# Side-chain swaps in a minibinder against cysteine protease YraA

Target, cysteine protease YraA: MGSTLTGRAVAMLAADGVEQVELVEPRKAVEAEGGTVTLLSISPGEIQAMNSDLNPADKFPVDRVVSDASAGEFDALILPGGTINPDKLRLDESAVGFVRDFFASGKPVGVICHGPITLIEAGVAKGRTLTSYPSIRTDLRNAGANVVDQEVVNDNGLVSSRNPDDLPAFCAKIVEEFAEGKHRVHDEGATA

Starting binder: RTEQEKENIRIYEDQLREYQGLAERIDRLYAAGEVTEAFYRDFKGHLERLVRMVRESLRKARQ

Co-folded model of the target and the binder:
Amino acid sequence: MGSTLTGRAVAMLAADGVEQVELVEPRKAVEAEGGTVTLLSISPGEIQAMNSDLNPADKFPVDRVVSDASAGEFDALILPGGTINPDKLRLDESAVGFVRDFFASGKPVGVICHGPITLIEAGVAKGRTLTSYPSIRTDLRNAGANVVDQEVVNDNGLVSSRNPDDLPAFCAKIVEEFAEGKHRVHDEGATA
Amino acid sequence: RTEQEKENIRIYEDQLREYQGLAERIDRLYAAGEVTEAFYRDFKGHLERLVRMVRESLRKARQ
Repeated sequence: MGSTLTGRAVAMLAADGVEQVELVEPRKAVEAEGGTVTLLSISPGEIQAMNSDLNPADKFPVDRVVSDASAGEFDALILPGGTINPDKLRLDESAVGFVRDFFASGKPVGVICHGPITLIEAGVAKGRTLTSYPSIRTDLRNAGANVVDQEVVNDNGLVSSRNPDDLPAFCAKIVEEFAEGKHRVHDEGATA
Repeated sequence: RTEQEKENIRIYEDQLREYQGLAERIDRLYAAGEVTEAFYRDFKGHLERLVRMVRESLRKARQ
């Protein structure tokens, strides 16, 4: 067990429909380095994760309802993907507000696959360089993001990747960035 | 029509096919008894909303 992230409180924000490996692998990577991961969601109880978008996988206990949490409680944020998960998050005002507040703080964020949809809804994608699952790249461009097709992208603490195949690179990069901590606040994305 | 505009239309067309395919898959899972009615209704509703959103995006992109 490493110690690179000892003392770091990491929020993971996800709802039903999250791609299971995109929840499990980043949590495992953070915990292996001594960090603590708190699962936030839009409702209490459990969330239903999926394999390949719609094949039910495991259920995961919700540690905190996002409406009862504050971005100031956490040092870093992870937004996993899945097709349905980000759609549920973008419809929840507390989830969107939490993401917006987190970006305003300049603290590091990891987002993967369809997860960047929530950044669009929060109004924090403009001017940022990131990657994503291919089918949402037009939405990101229309929101003003600089979209690239790369295994992992780090834009001043905003780490992004495309799909489950990118998870090794994604996990390594978020461990690095979460250990480095806070970056300068982005005027175009964080203050919207 | 620019090359980026053509690419955006292709991406939206792919996105539409993706969401429609997922909607058909969840119908099959439900018919086979592999998901509950509550799961089916919830996820199918989101997929139908996504299909409507992509159709509107595609309509605007083709203008």

None of these binders was made or assayed, and all structures and binding effects are predictions.

## Step 1: tryptophan in place of Gln4, asparagine in place of Glu18

On the binder's first helix, Gln4 grazed target Arg141, while Glu18 hydrogen-bonded to target Ser135 and lay near the like-charged Asp53. The pair of swaps was strongly disfavored by the calculation. Neither new residue kept a steady contact. Asparagine removed the charge repulsion but was probably too short to reach Ser135.

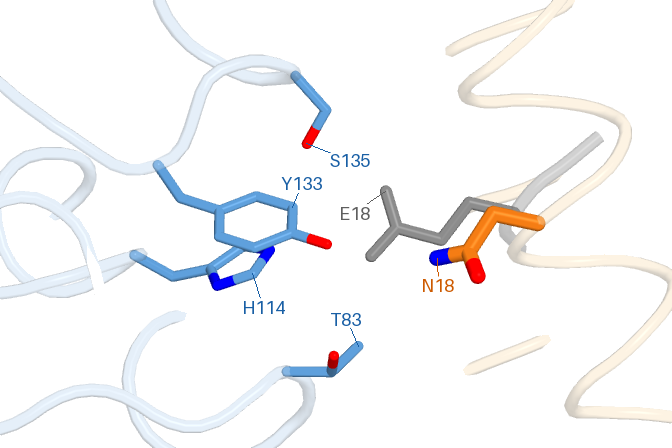
Asparagine (orange) in place of binder Glu18 (gray), with target Thr83, His114, Tyr133 and Ser135 in blue. Only one of the repeated predictions is pictured each time, with dashes for its possible hydrogen bonds; the text follows the consensus of the predictions, so the two can differ.

## Step 2: asparagine in place of Glu18, glutamine in place of Leu50

Binder Glu18 bonded to target Ser135, and Leu50, on the second helix, rested against target Asp87. Predicted affinity fell sharply. The binder could not be placed reliably, so its contacts offered no explanation.

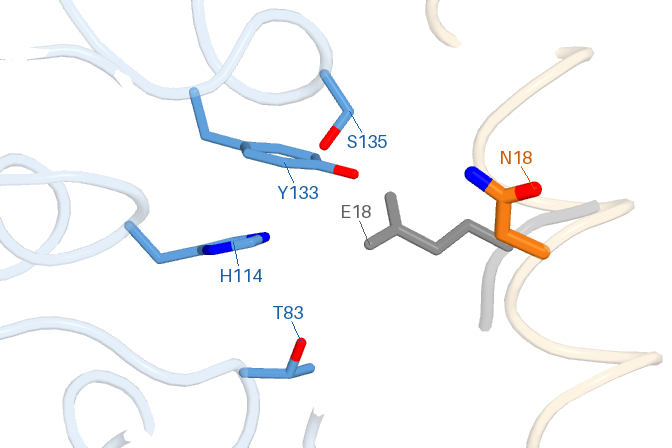
Asparagine in place of binder Glu18, overlaid on the earlier pose beside target His114 and Ser135.

## Step 3: glutamine in place of Asn8, tyrosine in place of Leu47

Binder Asn8 hydrogen-bonded to target Thr138, and binder Leu47 lay against the hydrophobic target residues Leu54 and Ile84. The result was a large predicted loss. Both side chains had grown, but without a trustworthy model of the complex, neither could be shown to crowd the target.

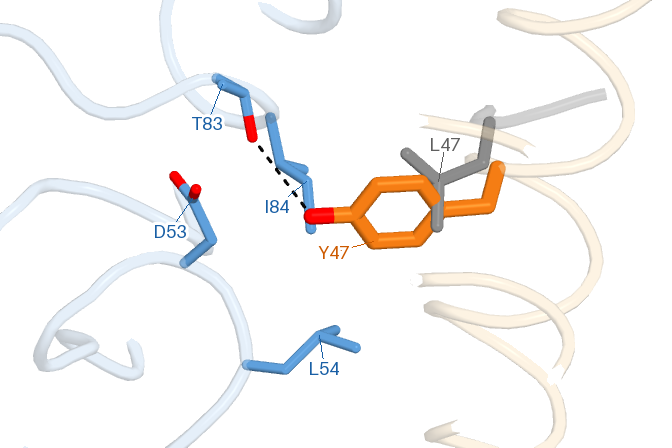
Tyrosine in place of binder Leu47, with target Asp53, Leu54, Thr83 and Ile84.

## Step 4: serine in place of Asn8, arginine in place of His46

Binder Asn8 bonded to target Thr138, while binder His46 nestled against target Ile84 and Lys88 and hydrogen-bonded to Asp87. This variant was expected to be a much weaker binder. Its placement was uncertain, though serine may have lacked reach, or target Lys88 may have repelled the arginine.

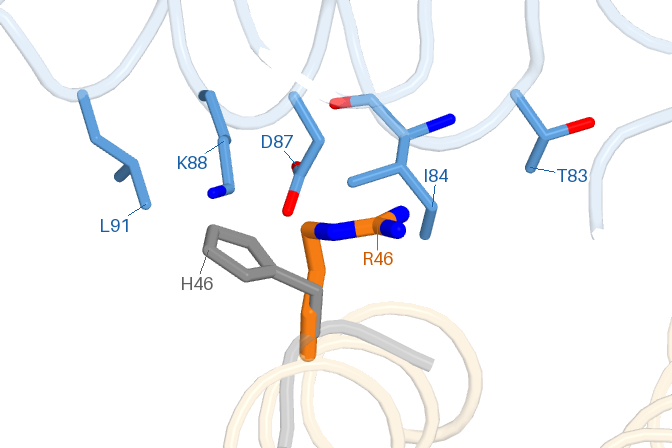
Arginine in place of binder His46, overlaid on the earlier pose near target Ile84, Asp87 and Lys88.

## Step 5: leucine in place of Ile26, arginine in place of Leu50

Binder Ile26 touched target Leu54, and binder Leu50 touched target Asp87. The combination was computed to be highly unfavorable. No dependable binding geometry emerged. Arginine could in principle pair with Asp87, but the nearby target Arg90 may have opposed another positive charge.

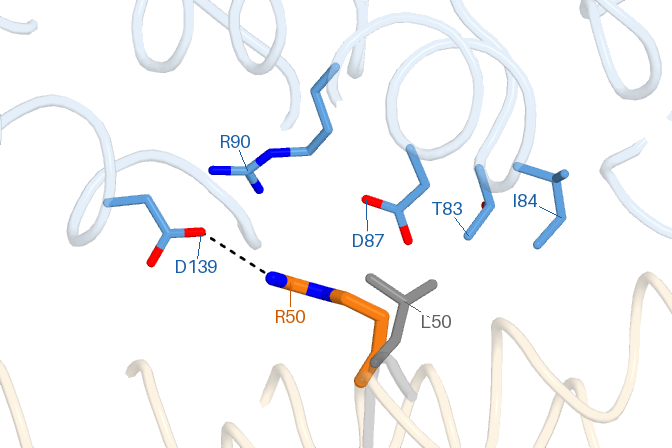
Arginine in place of binder Leu50, with target Asp87, Arg90 and Asp139.

## Step 6: glutamate in place of Ile11, tryptophan in place of Leu47

In the still unchanged starting binder, Ile11 leaned on target Ser135, and Leu47 on target Leu54 and Ile84. Predicted affinity rose, and both swaps entered the working design.

Binder Glu11 formed a salt bridge with target Arg141 and hydrogen bonds to the side chain and backbone of Thr138. Binder Trp47 kept leucine's packing partners and added a hydrogen bond to target Thr83, as its indole NH allows. Either swap could explain the gain, since each engaged polar groups that an aliphatic side chain could not bond with. Elsewhere, binder Phe39 reached target Pro56, while binder Arg25 lost its bond to the target's Ser52 backbone and binder Phe43 left target Leu54.

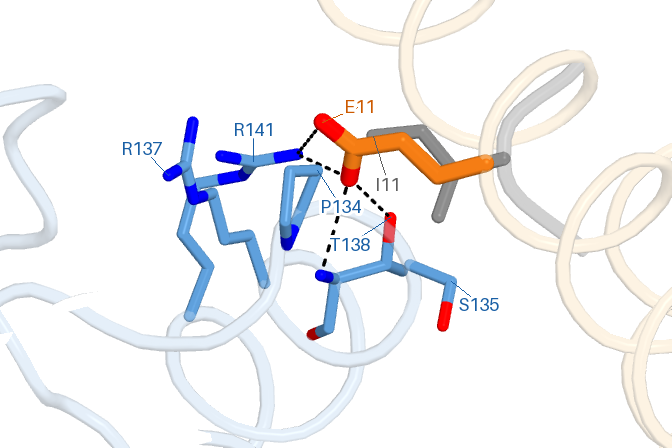
Glutamate in place of binder Ile11, with target Ser135, Thr138 and Arg141.

## Step 7: tyrosine in place of Leu29, lysine in place of Arg49

Binder Leu29 contacted target Leu54. Binder Arg49 formed a salt bridge with target Asp87 and lay along Leu91, close to the like-charged Arg90. The calculation heavily disfavored these swaps.

Tyr29 retained target Leu54 and added packing and a hydrogen bond with Asn55. Lys49 kept the salt bridge and escaped Arg90, but lost Leu91. Arginine's broader reach may have mattered, although the contacts did not clearly explain so large a drop.

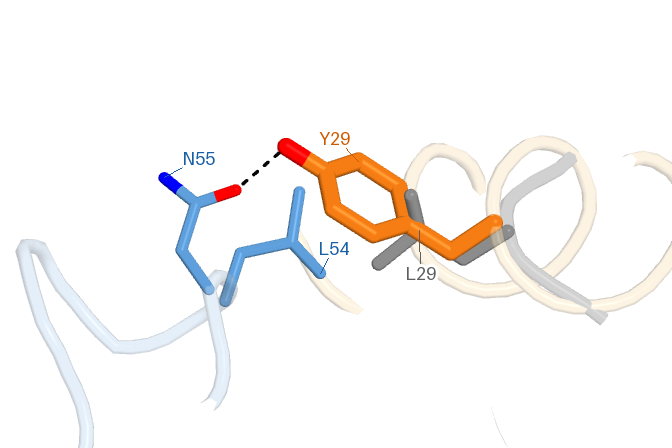
Tyrosine in place of binder Leu29, with target Leu54 and Asn55.

## Step 8: threonine in place of Leu22, histidine in place of Leu50

Binder Leu22 sat against target Asp53 and Thr83, and binder Leu50 against target Asp87. A steep predicted loss followed, with no reliable model of the bound state. Trading leucines for more polar residues may have weakened packing, and threonine also suits a helix less well.

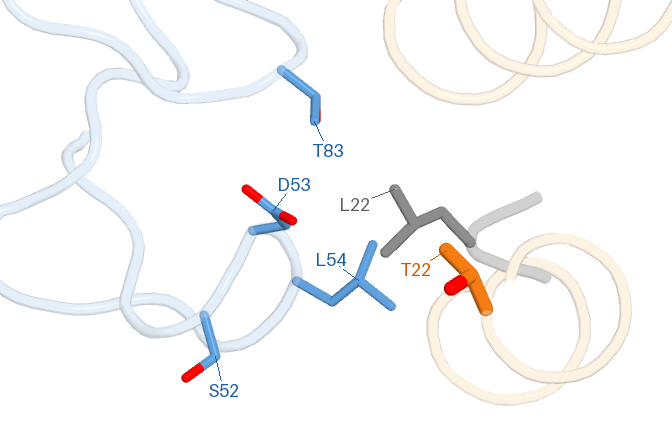
Threonine in place of binder Leu22, with target Asp53, Leu54 and Thr83.

## Step 9: tyrosine in place of Arg25, proline in place of Leu50

Binder Arg25 lay across target Leu54, while binder Leu50 met target Asp87. Predicted affinity fell far below that of the working design. The binder's position was unresolved. Proline lacks a backbone NH and plausibly disrupted the second helix, though tyrosine may also have contributed.

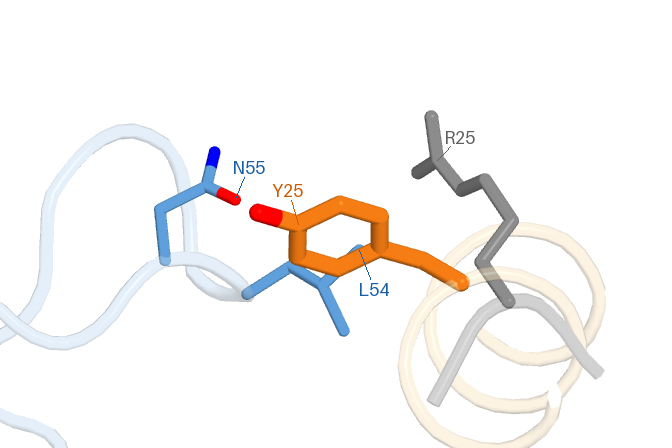
Tyrosine in place of binder Arg25, overlaid on the earlier pose beside target Leu54 and Asn55.

## Step 10: tyrosine in place of Glu11, serine in place of Asp14, tryptophan in place of Arg25

In the binder, Glu11 bonded to target Thr138 and Arg141, Asp14 brushed target Ser135, and Arg25 rested on target Leu54. Together the swaps were computed to be very unfavorable. The modelled complex was too uncertain to interpret, but a neutral tyrosine could not have preserved the salt bridge, a likely cost.

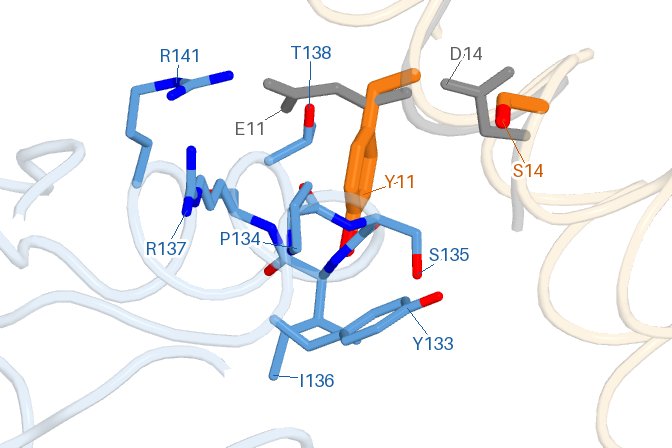
Tyrosine and serine in place of binder Glu11 and Asp14, overlaid on the earlier pose near target Ser135, Thr138 and Arg141.

## Step 11: glutamate in place of Asp42, tyrosine in place of His46

Binder Asp42 made a salt bridge with target Lys88, near the like-charged Asp16. Binder His46 touched target Ile84 and Lys88 and bonded to Asp87. The variant was expected to be a far weaker binder.

Glu42 lost the salt bridge yet stayed near Asp16. Tyr46 kept the packing but bonded to Lys88 instead of Asp87. Binder Phe43 also parted from target Gly17, and binder Arg49 from target Arg90. The longer side chains probably fitted the spacing of these charged groups poorly.

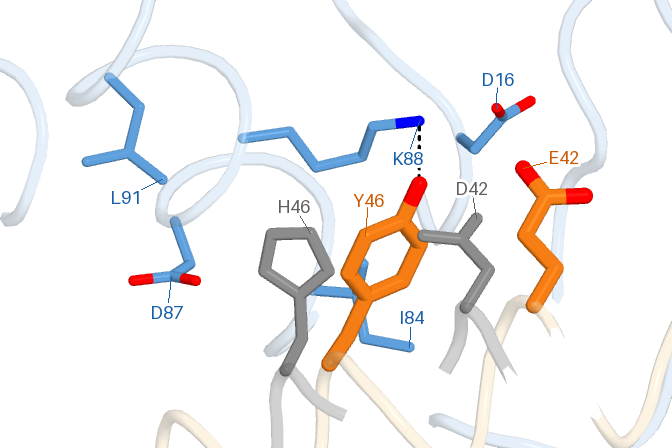
Glutamate and tyrosine in place of binder Asp42 and His46, with target Asp16, Asp87 and Lys88.

## Step 12: leucine in place of Phe39, isoleucine in place of Arg41

On the binder's second helix, Phe39 covered target Gln48, Met50 and Pro56, whereas Arg41 had no lasting target contact. The pair gave a predicted gain and joined the working design.

Leu39 touched only Met50, and Ile41 stayed off the interface. The contacts did not account for the improvement, which may have arisen within the binder itself.

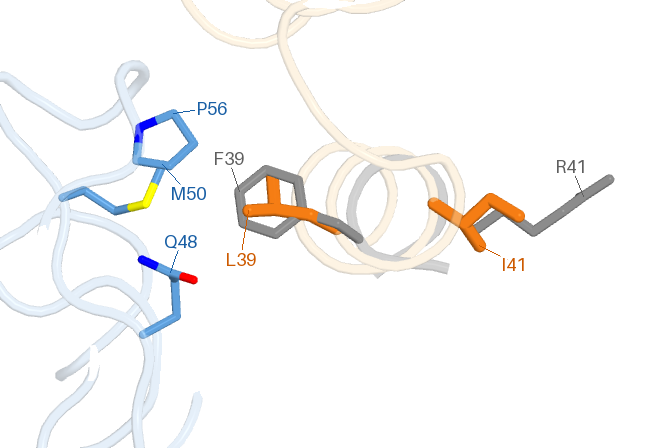
Leucine and isoleucine in place of binder Phe39 and Arg41, with target Gln48, Met50 and Pro56.

## Step 13: serine in place of Glu11, tyrosine in place of Ile26, valine in place of Leu50

Binder Glu11 engaged target Thr138 and Arg141, while binder Ile26 and Leu50 touched target Leu54 and Asp87, respectively. Predicted affinity fell by a wide margin.

Tyr26 and Val50 kept those partners. Ser11 still bonded to Thr138 but had no salt bridge, and binder Asn8 lost its hydrogen bonds to target Thr138 and Arg141. Binder Leu39 and Trp47 gained some packing while Leu22 lost some. The thinner network around Arg141 was a plausible cause.

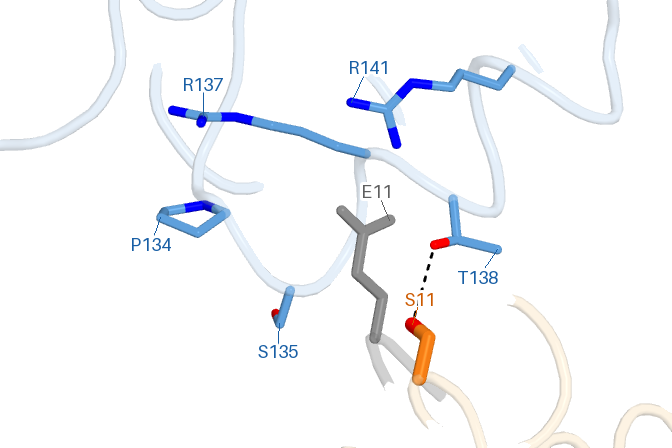
Serine in place of binder Glu11, with target Ser135, Thr138 and Arg141.

## Step 14: alanine in place of Glu24, lysine in place of Leu29, threonine in place of Val54

Of these binder residues, only Leu29 steadily touched the target, at Leu54. The set was favored by the calculation, and the working design took on all three.

Lys29 exchanged that packing for a hydrogen bond to target Asn55, and binder Tyr12 settled against target Asp139. Ala24 and Thr54 made no steady contacts. A flexible polar side chain may have suited this edge of the site, but lysine's effect was not isolated.

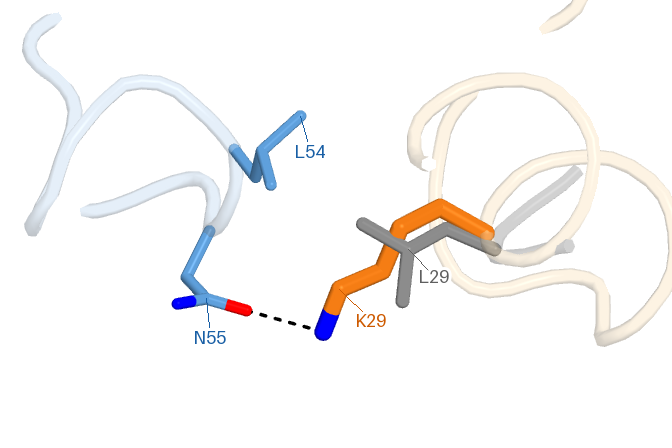
Lysine in place of binder Leu29, with target Leu54 and Asn55.

## Step 15: aspartate in place of Leu22, glycine in place of Lys29, valine in place of Glu34

Binder Leu22 fitted against target Asp53, Leu54 and Thr83. Binder Lys29 bonded to target Asn55, and Glu34, in the binder's loop, skimmed target Pro56. The predicted loss was large.

Asp22 kept only the Leu54 packing and put negative charge beside Asp53, a likely repulsion. Gly29 lost contact, and Val34 remained marginal. Binder Tyr12 lost packing and Gln15 a hydrogen bond with target Asp139, while binder Glu18 switched from target His114 to Tyr133.

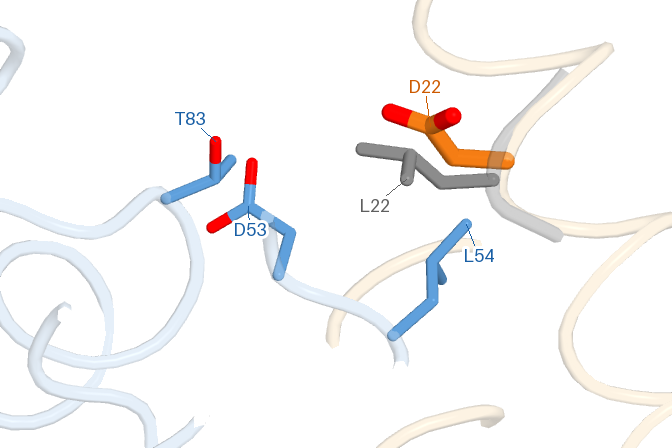
Aspartate in place of binder Leu22, with target Asp53, Leu54 and Thr83.

## The resulting design

The best design came from step 14 and carried Glu11, Ala24, Lys29, Leu39, Ile41, Trp47 and Thr54. It was expected to be a much stronger binder than the start, and its interface was modelled with confidence.

Final binder: RTEQEKENIREYEDQLREYQGLAARIDRKYAAGEVTEALYIDFKGHWERLVRMTRESLRKARQ

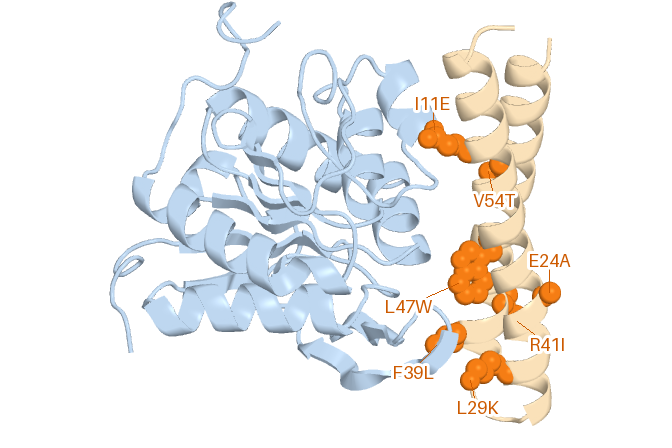
The final complex, with the target pale blue, the binder pale orange and side chains changed from the start as orange spheres.

## What YraA wants from a binder

Swaps always came in groups, so preferences at single positions are inferences. Along the binder's first helix, the predictions favored hydrogen-bonding side chains at Asn8, Tyr12, Gln15 and Glu18, facing target His114, Ser135, Thr138, Asp139 and Asn142, with glutamate at position 11 to pair with target Arg141.

Around target Leu54, Ile84 and Met50, they favored hydrophobic packing from binder Leu22, Ile26, Leu39, Phe43 and Trp47, the last also bonding to target Thr83. Binder Arg25 and Lys29 bordered this patch. Opposite target Asp87 and Lys88, the favored set remained binder Asp42, His46, Arg49 and Leu50.

The predictions argued against shortening binder Glu18, removing the charge of Glu11, making position 22 polar or acidic, or enlarging Asp42 and His46. Every variant that replaced binder Asn8, Arg25, Ile26 or Leu50 was also strongly disfavored.